Q: How does a small helical binder hold on to a surface where exposed hydrophobic side chains lie among charges of both signs? The target is riboflavin kinase from an unclassified Acidobacteriota bacterium.

Target sequence: MQNAGANPFRVRGLVMSGAGRGAEFLSLEWVQKELRRQLFLIPYPGTLNLRVPPEDRDALFARRHSFLRIADPASPECPGYLERVILRANGGVCPSAYLILPELTMYNDVLEIISAYNLRQKLNLQDGDAVDVEEFLGG

Starting binder: MFFLYFSLIFPKFKKNPEFKKAFEEYKKVAKEAEKSGDKKEAGKKRRAAAVVVVSIGQRLHAEAQ

Predicted starting complex, target first:
Amino acid sequence: MQNAGANPFRVRGLVMSGAGRGAEFLSLEWVQKELRRQLFLIPYPGTLNLRVPPEDRDALFARRHSFLRIADPASPECPGYLERVILRANGGVCPSAYLILPELTMYNDVLEIISAYNLRQKLNLQDGDAVDVEEFLGG
Amino acid sequence: MFFLYFSLIFPKFKKNPEFKKAFEEYKKVAKEAEKSGDKKEAGKKRRAAAVVVVSIGQRLHAEAQ
């Protein structure tokens, strides 16, 4: 049962290039197992990275305990948090994406998004394009 | 960096005294931030504590190379 007390979130970010580490994270065996087990997701090997206002990222992080938790079984103290989102950009929509928030990060103004799709290709994105990220509340 | 942290750094170094101390401080600060009336300042403290943990882990990882 979803937490009925939370308002759906909506944030806007600008597409940015990452350090190329999304594919590396997504190739980890425990990550693939958790994504398949909990979300039935086989991700495209890459993340869409969005520059967002730090205050927007903080607000999302404060809600993390209402999101789906994944962790390496060897290190349950250091989870990541996943929430399904709808992406809107360039006149297109992708309702099949997930926001990932790590418990620990160097960044205060970046969101990382994963999907079964190559999101840059699906939404025709280039660096600097605006993307709206909206919580999917389903059913 | 962030995904190396989730997969390689934390399990390898979670028992290292410097890393463990920093992570215990992070947990304390993060819990305080959830209760704080000054959310902006508490959030800044939590992020600073997270950066310390990540920085220590990155240094330890580099030294192990």
């Amino acid at each position: 049962m979803q937490n009925a007390g939370a308002n759906p979130f909506r944030v806007r970010g600008l597409v940015m290039s990452g350090a190329g580490r999304g594919a590396e994270f997504l190739s980890l065996e425990w990550v693939q197992k958790e994504l398949r087990r909990q979300l039935f997701l086989i991700p495209y090997p890459g993340t869409l990275n969005l520059r967002v206002p730090p205050e927007d990222r903080d607000a999302l992080f404060a809600r993390r305990h209402s999101f789906l938790r994944i962790a390496d079984p060897a290190s349950p103290e250091c989870p990541g948090y996943l929430e399904r989102v709808i992406l809107r950009a360039n006149g297109g929509v992708c309702p099949s994406a997930y926001l990932i928030l790590p418990e620990l990060t160097m960044y205060n103004d970046v969101l990382e998004i994963i999907s079964a799709y190559n999101l840059r290709q699906k939404l025709n994105l280039q660096d600097g394009d605006a993307v709206d990220v909206e919580e999917f509340l389903g059913g | 960096m962030f995904f190396l942290y989730f997969s390689l750094i934390f399990p390898k170094f979670k028992k290292n005294p410097e890393f463990k101390k920093a992570f215990e401080e992070y947990k304390k600060v993060a819990k305080e931030a959830e209760k704080s009336g000054d959310k902006k300042e508490a959030g800044k403290k939590r992020r600073a504590a997270a950066v310390v943990v990540v920085s220590i882990g990155q240094r330890l990882h580099a030294e192990a190379q």

A: It has to cover the greasy parts while giving nearby polar groups suitable partners. All structures and outcomes here come from computation, and none has been measured. Each mutant is compared with the parent, the best binder so far.

Q: What does Y5V+R47E do? Binder Y5 has no lasting contact, while R47 forms a salt bridge with target D58 and lies against target N108.

A: It brings a large predicted loss. V5 finds no partner, and E47 puts a negative charge beside target D58. Trading attraction for repulsion is the likely cause.

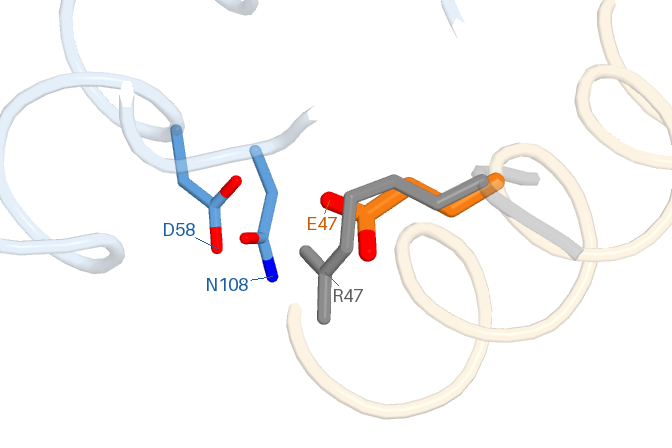
R47E near target D58 and N108, with the old side chain gray, the new one orange and target residues blue. Only one of the repeated predictions is pictured each time, with dashes for its possible hydrogen bonds; the text goes by what most predictions agree on, which may be fewer bonds.

Q: And F23Y+E34K? F23 rests against target E77 and L104; E34 pairs with target R64 and hydrogen-bonds to target H65.

A: Predicted affinity is far lower. Y23 keeps its neighbours and adds a hydrogen bond to the backbone of target E77, but K34 loses its partners. The broken salt bridge probably contributes.

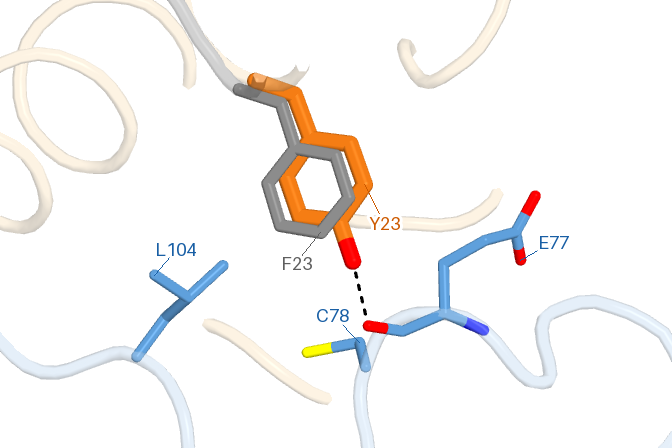
F23Y beside target E77, C78 and L104.

Q: In F2H+K14W, F2 starts against target P102 and E112, and K14 hydrogen-bonds to the backbone of target A74. What follows?

A: A predicted loss. H2 moves to target Y107, W14 holds nothing, and binder E24 comes near the like-charged target E77. Either mutation could be responsible.

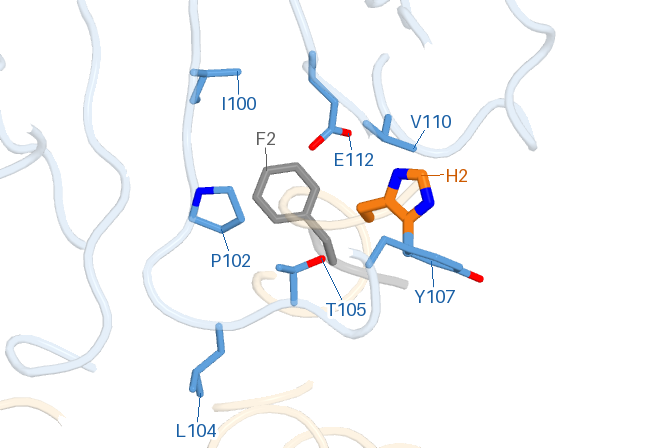
F2H among target P102, Y107 and E112.

Q: What about F6I+Y26R? F6 touches target C78. Y26 lies against target E103 and L104, hydrogen-bonding to E103's side chain and backbone.

A: The predicted loss is large, and no reliable binding pose emerges. Arginine might seem to suit a glutamate, but it may be unable to reproduce the ring's fit. Without a pose, that remains a guess.

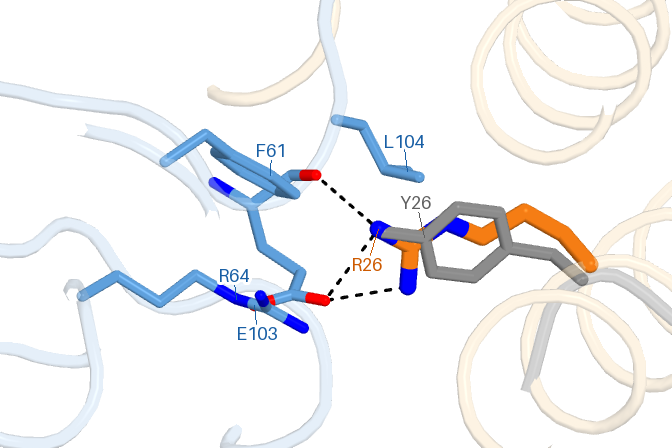
Y26R near target E103 and L104.

Q: How does F3Y+A30S fare? F3 contacts target F25, and A30 grazes target R64.

A: Predicted affinity is about the same. S30 hydrogen-bonds to target R64, while Y3 only brushes target P102, L104 and E112. The new bond may offset looser packing.

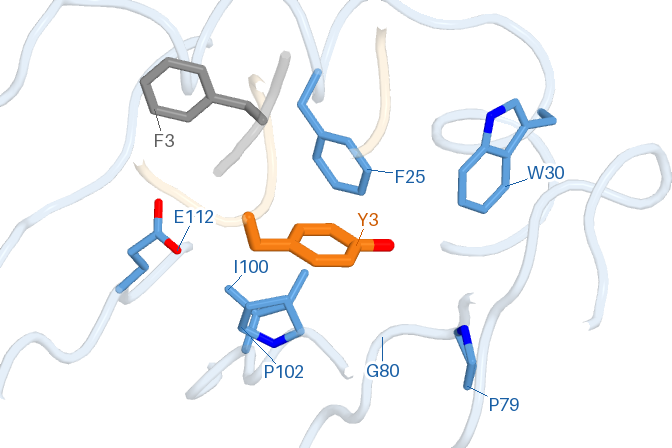
F3Y near target F25 and P102, with the old binder overlaid on the new pose.

Q: And L4K+Y5F, where L4 skims target E24 and Y5 has no stable partner?

A: There is essentially no predicted change. Neither new side chain settles on the target, so little seems to be given up or added.

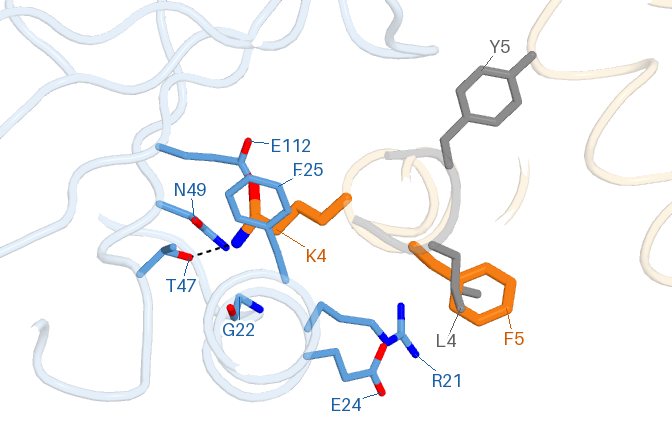
L4K+Y5F near target R21, E24 and F25, with the old binder overlaid on the new pose.

Q: What of F3Y+Y26H? Again, F3 touches target F25, and Y26 bonds to target E103.

A: Predicted affinity falls sharply. Y3 contacts target F25 and P102. H26 still touches target L104 but loses the hydrogen bonds to E103. Since F3Y was tolerated alongside A30S, Y26H is the stronger suspect.

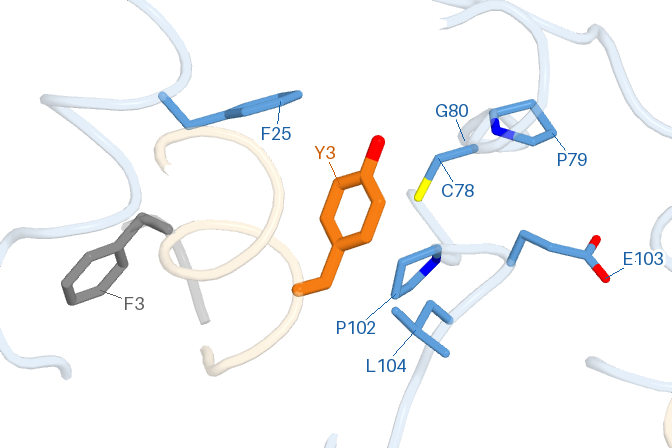
F3Y near target F25 and P102, with the old binder overlaid on the new pose.

Q: F2L+F23Y changes the ring touching target P102 and E112 and the one touching target E77 and L104. What happens?

A: Predicted affinity is lower. L2 shifts to target M106 and Y107, and Y23 again bonds to the backbone of target E77. In both F23Y mutants, binder V53 loses target L104, so the hydroxyl may disturb nearby packing, though it is never tested alone.

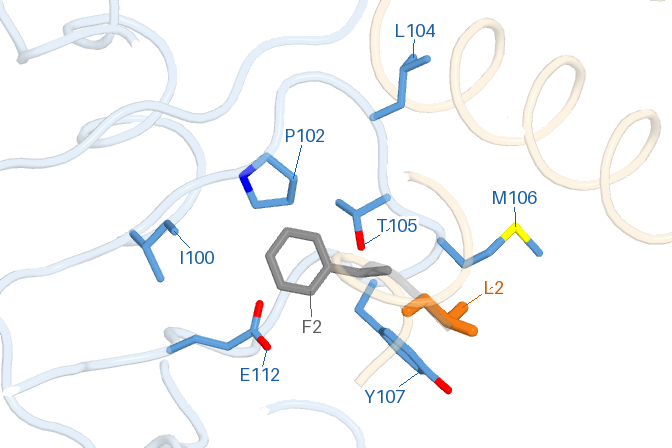
F2L among target P102, M106, Y107 and E112.

Q: And F2R+Y26K, with positive charges replacing the rings beside target E112 and E103?

A: A large predicted loss, with no dependable pose to inspect. It fits the idea that an opposite charge cannot stand in for Y26, although R2 may share the blame.

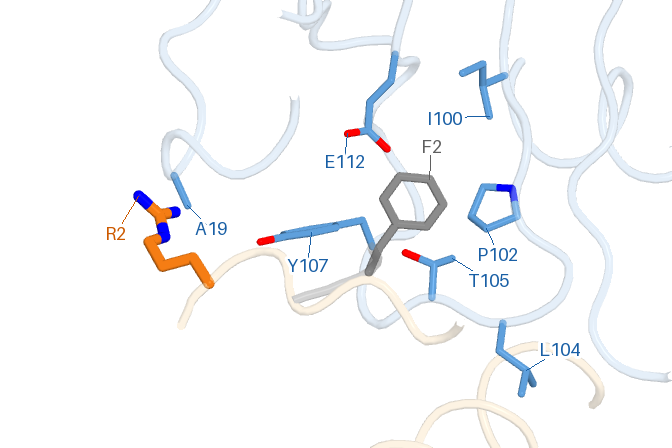
F2R near target P102 and E112, with the mutant overlaid on the parent's pose.

Q: What does P11R+G43S do? P11 lightly touches target D72 and S75, and G43 has no persistent contact.

A: It gives a predicted gain and becomes the parent. R11 forms a salt bridge with target D72 and lies against target A74, while S43 just reaches target D58. Binder F3 picks up target W30 and P79. The new charge pair is a plausible cause, and removing proline may also steady the first helix.

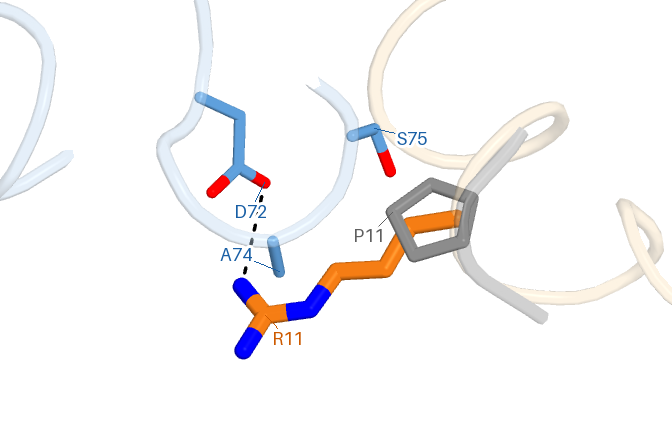
P11R beside target D72, A74 and S75.

Q: How about R11A+R46F? R11 now pairs with target D72, and R46 leans on target F61.

A: Predicted affinity drops far below the parent's. F46 still meets target F61, but A11 reaches nothing. This supports a role for the salt bridge, without clearing R46F.

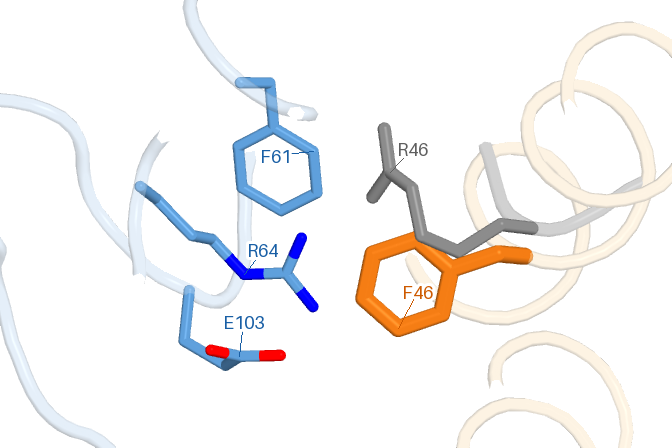
R46F near target F61, R64 and E103.

Q: In F10L+V51L, F10 spans target S75, E77, C78 and L104, and V51 touches target M106. What is the result?

A: The predicted loss is large. L51 keeps target M106, but L10 retains only target S75 and C78, and binder V54 loses target L104. Leucine probably covers this patch less well than a ring.

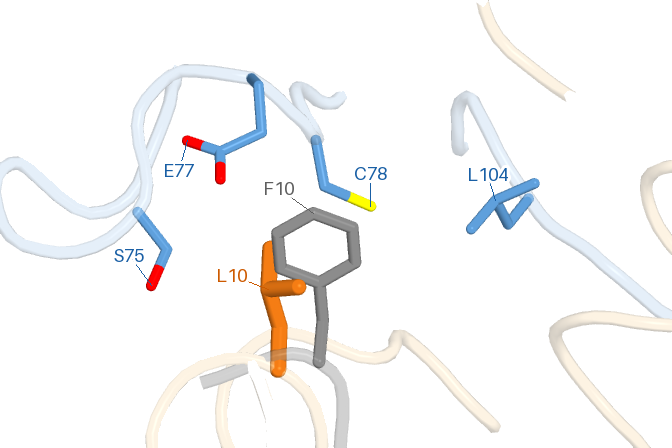
F10L among target S75, E77, C78 and L104.

Q: And M1I+F2E? M1 grazes target E112, and F2 lies against it.

A: Predicted affinity holds about level. I1 meets target L26 and T47. E2 touches target Y107 and hydrogen-bonds to target T105 and the backbone of M106, while its own backbone bonds to target E112. This end apparently can rearrange, so a ring at position 2 is not essential.

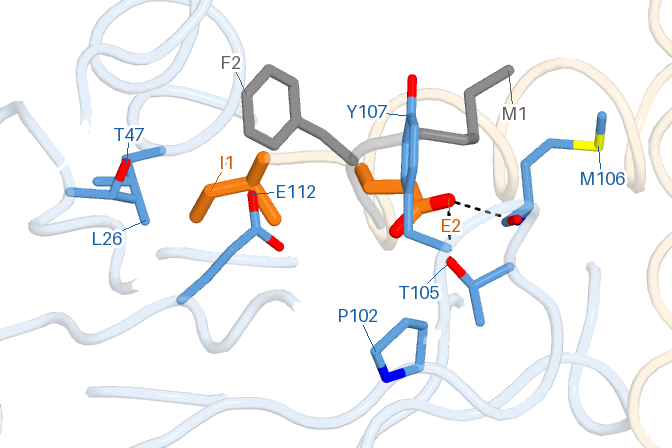
M1I+F2E near target L26, T47, T105 and Y107, with the old binder overlaid on the new pose.

Q: What about F23Q+V54P? F23 covers target E77 and L104, and V54 sits against target L104, T105 and M106.

A: Predicted affinity is much lower. Q23 only brushes target E77, and neither new residue holds target L104. Uncovering that leucine is probably costly, and proline may also distort the third helix.

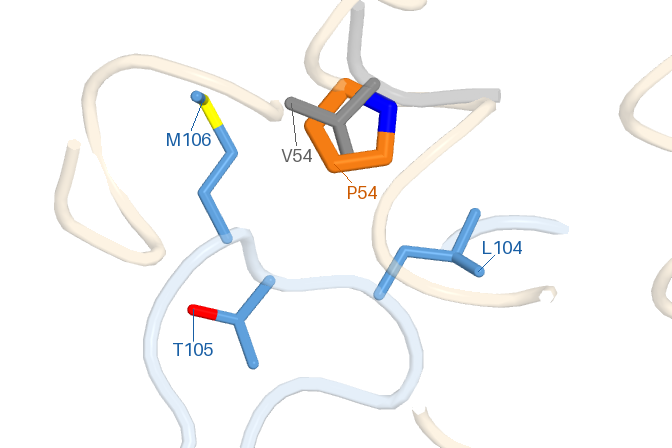
V54P beside target L104, T105 and M106.

Q: And Y5L+Y26F? In this parent Y5 touches target R21, while Y26 still bonds to target E103.

A: The result is a large predicted loss. L5 lets go of the target. F26 stays against target L104 but lacks the hydroxyl that bonds to E103. Every Y26 replacement accompanies a large predicted loss, suggesting that both ring and hydroxyl matter, though each comes with another mutation.

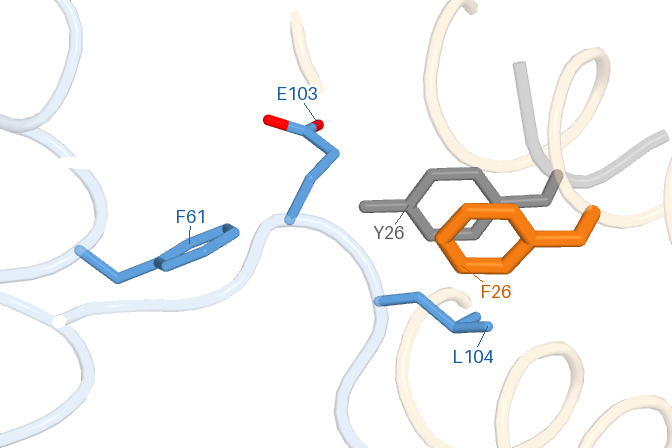
Y26F near target F61, E103 and L104.

Q: What does L4F+Y5E do? L4 now contacts target E24, F25 and L28, and Y5 contacts target R21.

A: Predicted affinity is higher, making this the new parent. F4 nestles among target F25, L26, W30, V31 and I100, and E5 forms a salt bridge with target R21 while touching F25. A ring in a hydrophobic cluster and a matched charge beside it could both help; their shares are unknown.

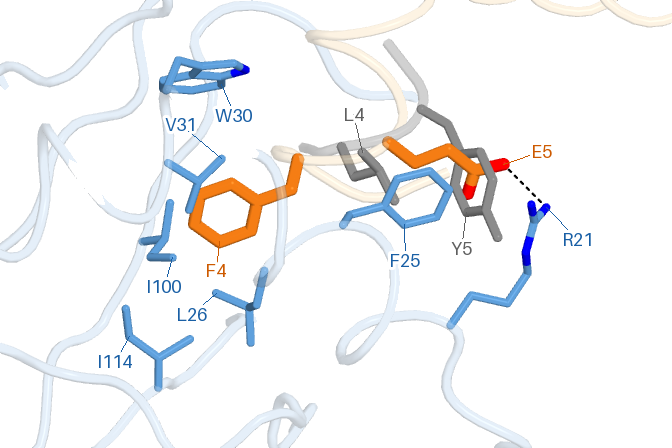
L4F+Y5E among target R21, F25, L26, W30, V31 and I100.

Q: How does L8I+V54W fare? L8 skims target F25, and V54 meets target L104, T105 and M106.

A: It shows a large predicted loss. I8 stays marginal, and W54 keeps only target M106. Tryptophan is probably too bulky to sit as valine does; like proline, it gives up target L104.

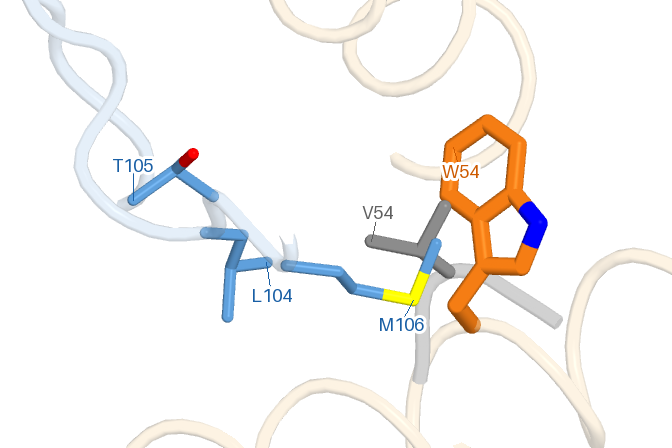
V54W beside target L104, T105 and M106.

Q: And L8R+A50V, with L8 grazing target F25 and A50 against target L104?

A: Predicted affinity is lower. R8 lands near the positively charged target R21. V50 keeps target L104, but binder V53 loses it. Repulsion, crowding or both may be responsible.

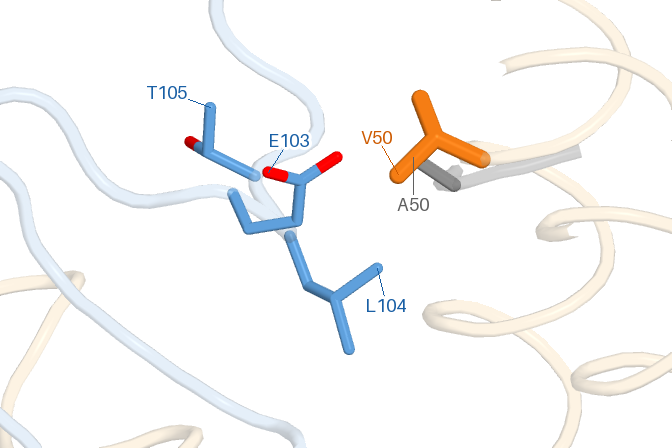
A50V beside target E103, L104 and T105.

Q: Which design comes out best overall?

A: The one carrying P11R+G43S and L4F+Y5E, with predicted affinity far above the start's and a confidently modelled interface.

Final binder: MFFFEFSLIFRKFKKNPEFKKAFEEYKKVAKEAEKSGDKKEASKKRRAAAVVVVSIGQRLHAEAQ

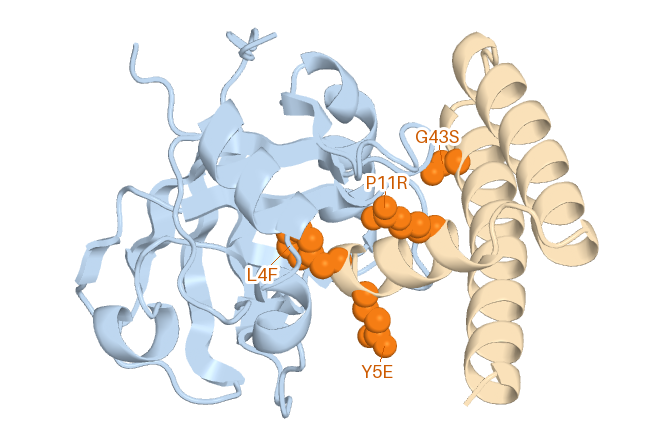
The final complex, with the target pale blue, the binder pale orange and side chains that differ from the start as orange spheres.

Q: So what does this target want from a binder?

A: The predictions favor hydrophobic cover in two regions. Binder F3 and F4 fill the area around target W30 and I100. Target L104 is surrounded by rings at binder positions 6, 10, 23 and 26 and small side chains at 50, 53 and 54. Position 26 appears to need tyrosine, which also hydrogen-bonds to target E103.

Around these regions they favor matched charges: binder E5 with target R21, R11 with target D72, E34 with target R64, and R47 with target D58.

Because mutations come in pairs, individual effects remain inferences. Still, the predictions argue against placing like charges near target D58 or R21, shrinking the rings at binder positions 10 and 23, replacing Y26, or putting proline or a bulky side chain at position 54.